Substitutions in an antibody Fv against a RelE/ParE family toxin

The target is a type II toxin-antitoxin system RelE/ParE family toxin from Alphaproteobacteria: MQPPVNVLQACFYMSKSGRQPVREWLLEMTREDRPTIGEDIKTLEYCWPVGMPRCRAIKGVRHMYEVRSNISDGRTARVLFLLNGGQMVLLHGFLK

The starting Fv, numbered sequentially along each chain: VH: EVQLEQSGAELMKPGASVKISCKATGYDLTKNDMEWIKQRPGHSLEWIGEIYLGLNLIYYNEKVKGKVTFTADASSNTAYMQLSSLTSEDSAVYYCARWDIDGHYWGQGTTLTVSS VL: DIELTQSPATLSVTPGDSVSLSCRASQSVENRFHWYQQKSHESPRLLIKYVSTLQSGIPSRFSGSGSGTDFTLSINSVETEDFGVYFCQQDYKRRVTFGGGTKLDIK

This is the structural model for those sequences.
Amino acid sequence: MQPPVNVLQACFYMSKSGRQPVREWLLEMTREDRPTIGEDIKTLEYCWPVGMPRCRAIKGVRHMYEVRSNISDGRTARVLFLLNGGQMVLLHGFLK
Amino acid sequence: EVQLEQSGAELMKPGASVKISCKATGYDLTKNDMEWIKQRPGHSLEWIGEIYLGLNLIYYNEKVKGKVTFTADASSNTAYMQLSSLTSEDSAVYYCARWDIDGHYWGQGTTLTVSS
Amino acid sequence: DIELTQSPATLSVTPGDSVSLSCRASQSVENRFHWYQQKSHESPRLLIKYVSTLQSGIPSRFSGSGSGTDFTLSINSVETEDFGVYFCQQDYKRRVTFGGGTKLDIK
Repeated sequence: MQPPVNVLQACFYMSKSGRQPVREWLLEMTREDRPTIGEDIKTLEYCWPVGMPRCRAIKGVRHMYEVRSNISDGRTARVLFLLNGGQMVLLHGFLK
Repeated sequence: EVQLEQSGAELMKPGASVKISCKATGYDLTKNDMEWIKQRPGHSLEWIGEIYLGLNLIYYNEKVKGKVTFTADASSNTAYMQLSSLTSEDSAVYYCARWDIDGHYWGQGTTLTVSS
Repeated sequence: DIELTQSPATLSVTPGDSVSLSCRASQSVENRFHWYQQKSHESPRLLIKYVSTLQSGIPSRFSGSGSGTDFTLSINSVETEDFGVYFCQQDYKRRVTFGGGTKLDIK
């Protein structure tokens, strides 16, 4: 049985044109890296609040955070999200 | 040990629908992509698409044009592929697979025969 | 889609021979390139991942090389258990493709 219900629920931001940037970005990630990013997002869903190094608050923007994933080749994937009433609204993904 | 066990062979008539199951053991299927692959007799492998249940990410190869629907049941650790409006071109062996950095794991295959 | 062209289509050899199988991609796949073996009535078995990395449990007589668009699977001293069909695979972008296969037959 799945134990505790999600503390947060992740969802993909949808632009006015109907595009979901983080969803599209994840589909272009490798099959090794996509699950790593997905599992880090799910950790926030179940274990919120989560601090560094996994998640940090964005300075100067209330309720905005980034989740950070260590992926292949020593790179870090970062996904910006906004907290809204128990939802993690996934806004933007990028590599650093 | 990761294992993928698929449902048994199916003999179907044109126009019908069929649902093939893929039960995972040795890992939680919600934590990795599940791949689906078709192989017609005497032909190479054709990738159908993938599902990552953790974030409900589904991608279908454009060549399957509404033929295929992926679903999964986390509680039974089982993925499903439904094929609709069957034709003789759908006769093939279908595989589920998990591809990861430590290895590529394949189900045993499900043979579908569509015969009028 | 990225097309993979395998050659030759069939290769007939005697056990003990050394062979090379070729796979050419229509555009660069970087190192997202893998080799499979498939025996009659079996699922594909991964031999080589990421161009040249031998999968655990695969005999060292198998090796892979190449880069970008040209890739080679080599088998030193073919054994009777090696006969079957060999496929190349790329997973560079979202869409996965496989080569048409090379059948390795006993002479």

All structures and binding effects described here are predicted by computation, not measured in a laboratory.

Introduced into the starting design, heavy-chain Y52F/W99V with light-chain R95T greatly impairs predicted binding. Tyr52, in CDR-H2, originally packs against target Pro35 and Gly38 and hydrogen-bonds to Glu39 through a hydroxyl that phenylalanine lacks. Trp99 only grazes target Arg31, and Arg95 has no steady partner. The variant cannot be placed reliably on the target, so the cause stays open.

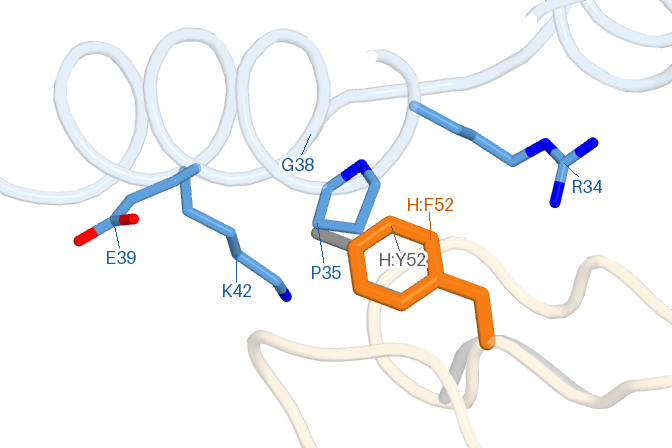
Heavy-chain Y52F near target Pro35, Gly38 and Glu39, with the old side chain gray, the new one orange and target residues blue. In every panel, a dashed line is a polar contact in that particular model; the description keeps to bonds found in a majority of the models.

Consider heavy-chain L55Y/I101P with light-chain R94S. Predicted affinity falls far below the baseline, still the starting design. Leu55 lies against Gly38 and Ile41 of a target helix, Ile101 brushes Glu32, and Arg94, in CDR-L3, forms a salt bridge with Glu28. No dependable complex emerges. Serine cannot keep that bridge, and tyrosine or proline may also fit poorly.

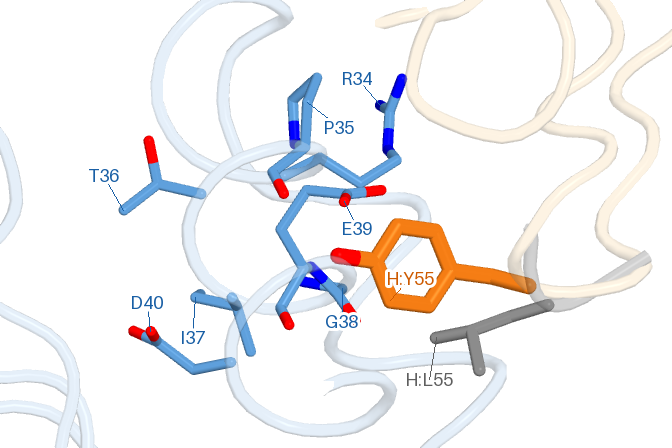
Heavy-chain L55Y, overlaid on the earlier design's pose, near target Ile37, Gly38 and Glu39.

Heavy-chain D33V/G54L is computed to bind more tightly. In CDR-H1, Val33 gives up the aspartate's salt bridge to target Arg34 but packs against both Arg31 and Arg34. Leu54 rests on target Glu39 and Lys42, where glycine scarcely reached Lys42. Heavy-chain Tyr52 trades its hydrogen bonds to Glu39 for one to the Pro35 backbone. Long charged side chains have hydrocarbon stems, and covering them plausibly repays the lost bridge. This pair enters the baseline.

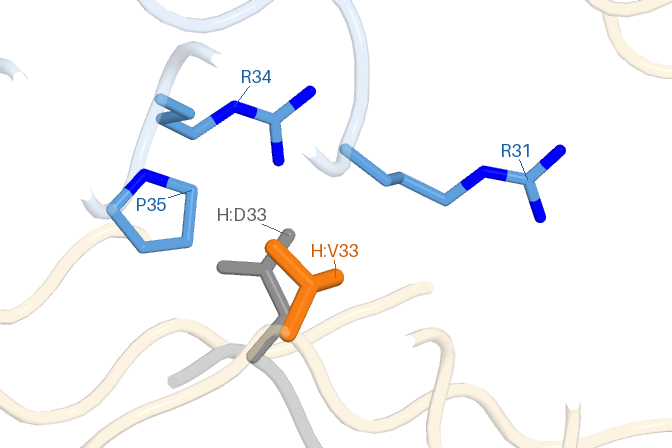
Heavy-chain D33V beside target Arg31, Arg34 and Pro35.

Swapped into this baseline, heavy-chain V33N/L54G sharply weakens modelled binding. Asn33 packs on target Pro35 instead of the arginines, and Gly54 surrenders the packing on Glu39 and Lys42. Light-chain Arg94 also loses its hold on target Glu28. This supports the value of nonpolar bulk here, without separating the positions.

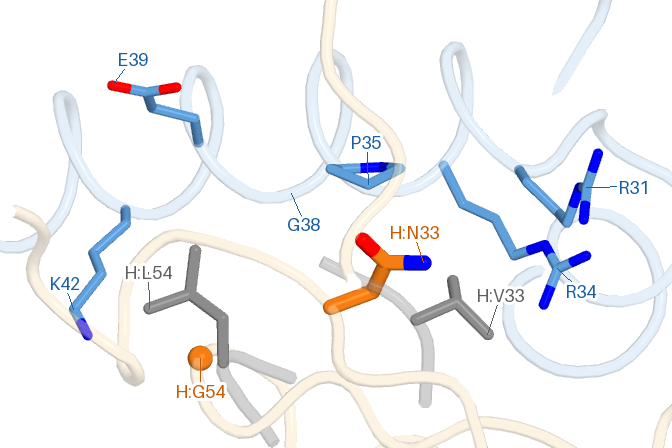
Heavy-chain V33N/L54G with target Arg31, Arg34, Pro35, Glu39 and Lys42.

Next comes heavy-chain V33E with light-chain R94L. Expected affinity is much lower. Glutamate might seem a natural partner for the target arginines that Val33 covers, but heavy-chain Glu35 and Glu50 already serve them, so it could crowd like charges. Leu94 meanwhile cannot form a salt bridge to target Glu28. With the binding geometry uncertain, both explanations remain inferences.

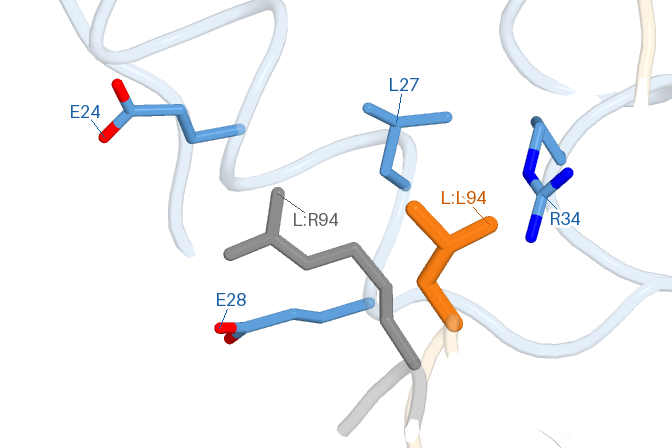
Light-chain R94L, overlaid on the earlier design's pose, near target Glu24, Leu27 and Glu28.

For heavy-chain L54V with light-chain R94L, the computation gives far weaker binding. The shorter valine may not reach target Glu39 and Lys42, and Leu94 again removes the charge facing Glu28. No trustworthy pose is found. The recurrence of R94L casts suspicion on it without isolating it.

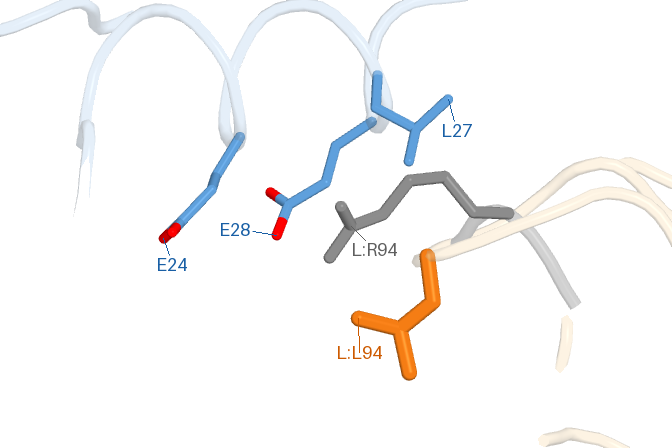
Light-chain R94L beside target Glu24, Leu27 and Glu28.

Placed in the baseline, light-chain E30S/K93G/V96I boosts predicted binding. Lys93 had packed on target Glu28, whereas Gly93 makes a backbone hydrogen bond to Arg31 in the target's loop. Ile96 also reaches Arg31, which the smaller valine did not steadily touch. Position 30 has no lasting contact either way. A closer fit of CDR-L3 around Arg31 is the likely benefit, and all three substitutions are carried forward.

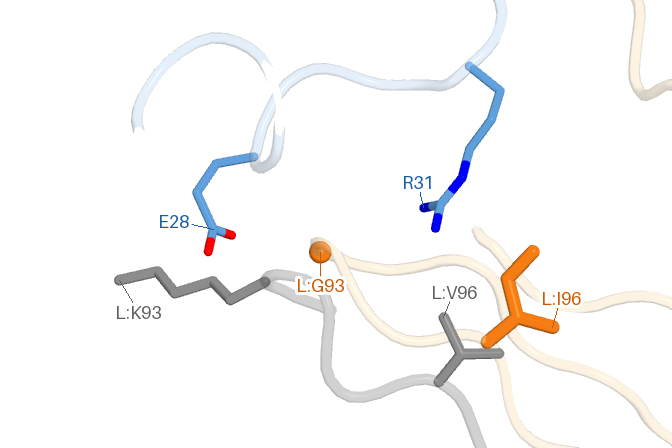
Light-chain K93G/V96I with target Glu28 and Arg31.

Take heavy-chain L57F with light-chain R32L. Modelled affinity drops steeply. Leu57 sits among target Arg23, Leu26, Leu27 and Arg34, where a rigid ring may not fit. Arg32, in CDR-L1, packs on target Thr30 and pairs with Glu32, a salt bridge leucine cannot make. The variant has no well-defined placement, and either change could be responsible.

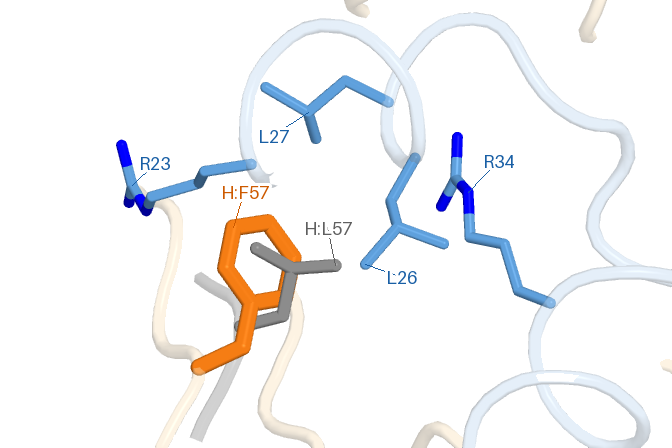
Heavy-chain L57F among target Arg23, Leu26, Leu27 and Arg34.

The computed result for heavy-chain N32Y with light-chain Y50I is tighter binding. Tyr32, like the asparagine before it, only skims target Pro35. Ile50, in CDR-L2, abandons the tyrosine's hydrogen bond to target Glu32, but the neighboring framework residue Lys49 now forms a salt bridge there. Removing the ring may give the lysine access. Although heavy-chain Leu57 loses its packing on target Arg34, the pair joins the baseline.

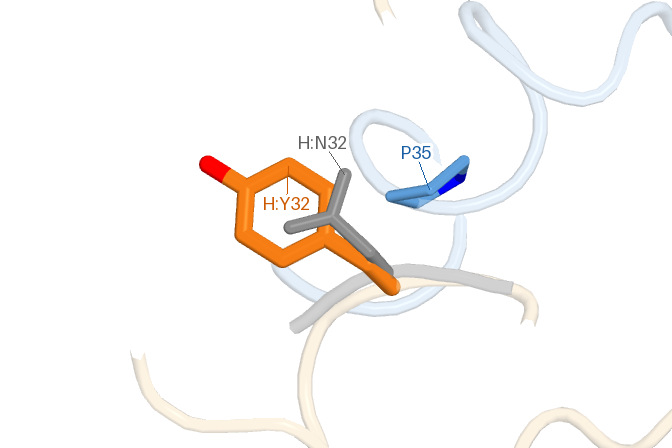
Heavy-chain N32Y next to target Pro35.

Made in this new baseline, light-chain I50Y/R95T impairs predicted binding. Tyr50 recovers its hydrogen bond to target Glu32, and the Lys49 salt bridge disappears. Thr95 loses the arginine's slight touch on target Arg31, while light-chain Gly93 and Arg94 lose hydrogen bonds to Arg31 and Glu24, respectively. Glu32 appears better served by lysine than by tyrosine, though the CDR-L3 losses may contribute.

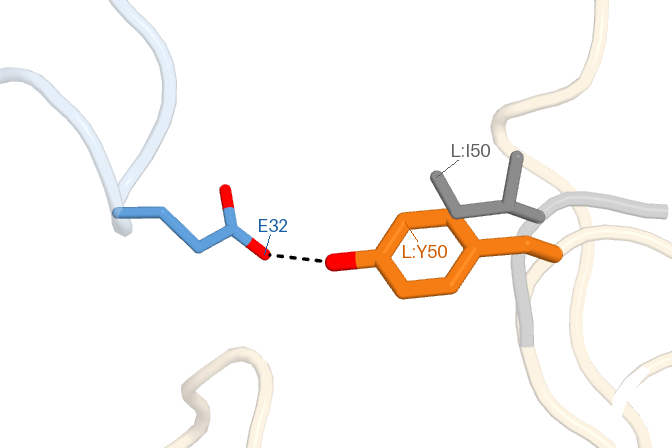
Light-chain I50Y next to target Glu32.

Consider heavy-chain D100S with light-chain R95T. Expected affinity is about the same as the baseline's. Position 100, in CDR-H3, stays at the fringe of target Glu32, and Thr95 makes no steady contact. Both positions seem peripheral, which points toward I50Y as the costlier substitution in the previous step. The baseline is unchanged.

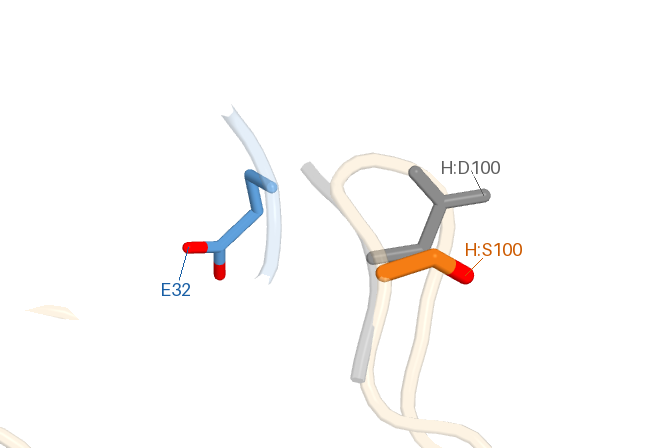
Heavy-chain D100S near target Glu32.

Heavy-chain Y52F/I101K leaves computed binding essentially unaltered. Phe52 still packs on target Arg34 and Pro35 but loses the backbone hydrogen bond and the contact with Gly38, which heavy-chain Leu54 picks up. Lys101 barely meets target Glu32, on which isoleucine packed, and forms no salt bridge. In this setting the ring at position 52 seems to matter more than its hydroxyl. Neither substitution is kept.

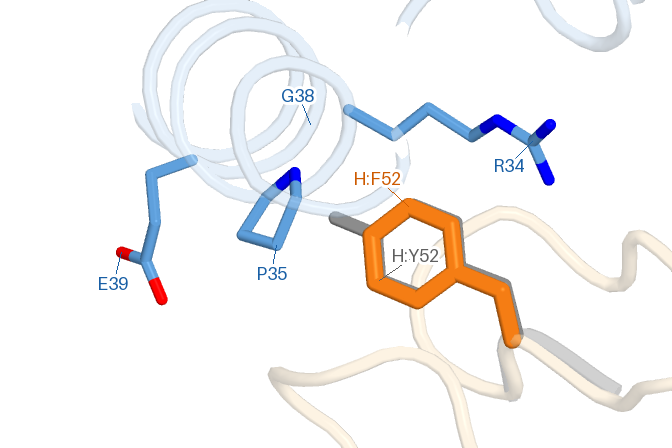
Heavy-chain Y52F with target Arg34, Pro35, Gly38 and Glu39.

Swapped into the baseline, heavy-chain D28S with light-chain I50Y/R94L weakens modelled binding. Position 28 has no steady target contact before or after. Leu94 keeps the packing on target Leu27 and the backbone hydrogen bond to Arg31, but forfeits the arginine's salt bridges to Glu24 and Glu28. With Tyr50 back, the bridge from light-chain Lys49 to target Glu32 vanishes again. Lost charge pairing is the probable cost.

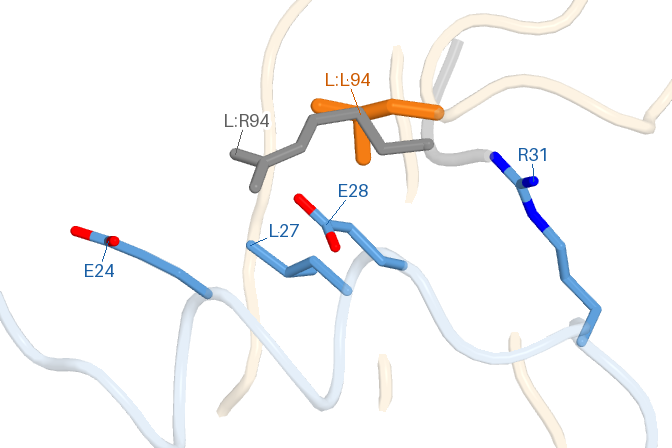
Light-chain R94L with target Glu24, Leu27, Glu28 and Arg31.

Now take heavy-chain Y52W/L55R. Predicted affinity is greatly lowered. Trp52 reaches target Leu26 but loses the packing and hydrogen bond at Pro35. Arg55 leaves target Gly38 and Ile41 for a salt bridge with Glu45. Heavy-chain Leu54 slips off target Glu39, and light-chain Lys49 parts from Glu32. The new bridge apparently cannot make up for the disturbed fit along the helix.

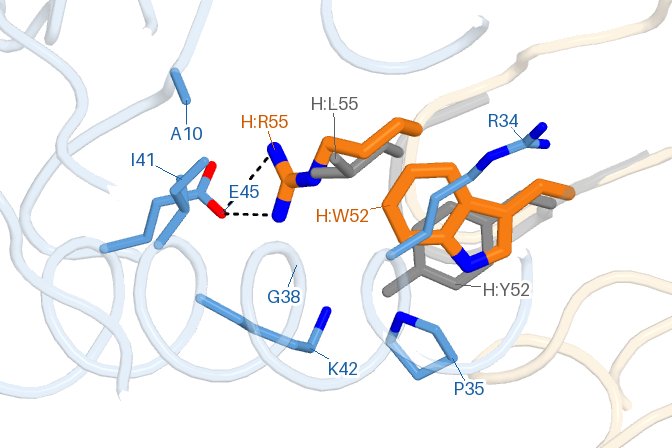
Heavy-chain Y52W/L55R with target Arg34, Pro35, Gly38, Ile41 and Glu45.

Computation gives much weaker binding for heavy-chain K31W/L55T with light-chain R94H. Lys31 had packed on target Glu39, Leu55 on Gly38 and Ile41, and Arg94 had bridged Glu24 and Glu28. Threonine offers less nonpolar surface than leucine, and histidine is shorter than arginine and mostly uncharged. The complex cannot be modelled with confidence, so the loss cannot be apportioned.

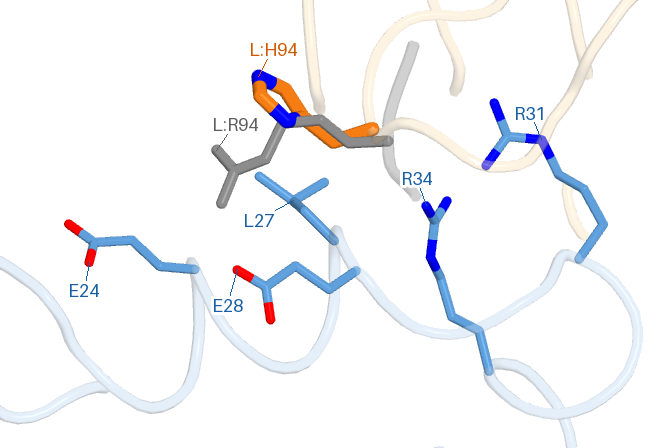
Light-chain R94H near target Glu24, Leu27, Glu28 and Arg31.

The best design carries heavy-chain N32Y/D33V/G54L and light-chain E30S/Y50I/K93G/V96I. It is predicted to bind far better than the starting Fv, with a confidently modelled interface.

Its sequence is: VH: EVQLEQSGAELMKPGASVKISCKATGYDLTKYVMEWIKQRPGHSLEWIGEIYLLLNLIYYNEKVKGKVTFTADASSNTAYMQLSSLTSEDSAVYYCARWDIDGHYWGQGTTLTVSS VL: DIELTQSPATLSVTPGDSVSLSCRASQSVSNRFHWYQQKSHESPRLLIKIVSTLQSGIPSRFSGSGSGTDFTLSINSVETEDFGVYFCQQDYGRRITFGGGTKLDIK

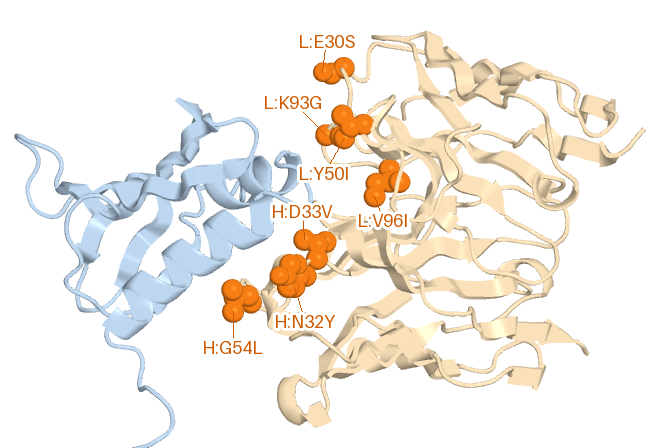
The final complex, with the target pale blue, the binder pale orange and side chains that differ from the start as orange spheres.

The predictions favor a binder that pairs this target's charges while covering the nonpolar surface around them. Target Arg31 and Arg34 take salt bridges from heavy-chain Glu35 and Glu50. Around them, the favored design has nonpolar packing from heavy-chain Val33 and Trp99 and light-chain Ile96, plus a backbone hydrogen bond from light-chain Gly93. The target helix from Arg34 to Lys42 suits a tyrosine or phenylalanine ring at heavy-chain 52 and leucines at 54 and 55, while heavy-chain Leu57 covers target Phe12, Arg23 and Leu26. The acidic target residues call for positive partners: light-chain Arg94 for Glu24 and Glu28, and light-chain Arg32 and Lys49 for Glu32.

The predictions disfavor replacing light-chain Arg94 or the heavy-chain leucines, restoring tyrosine at light-chain 50, and placing a polar residue at heavy-chain 33 or tryptophan at heavy-chain 52. Each of these was tested only alongside other substitutions, so the individual warnings remain inferences.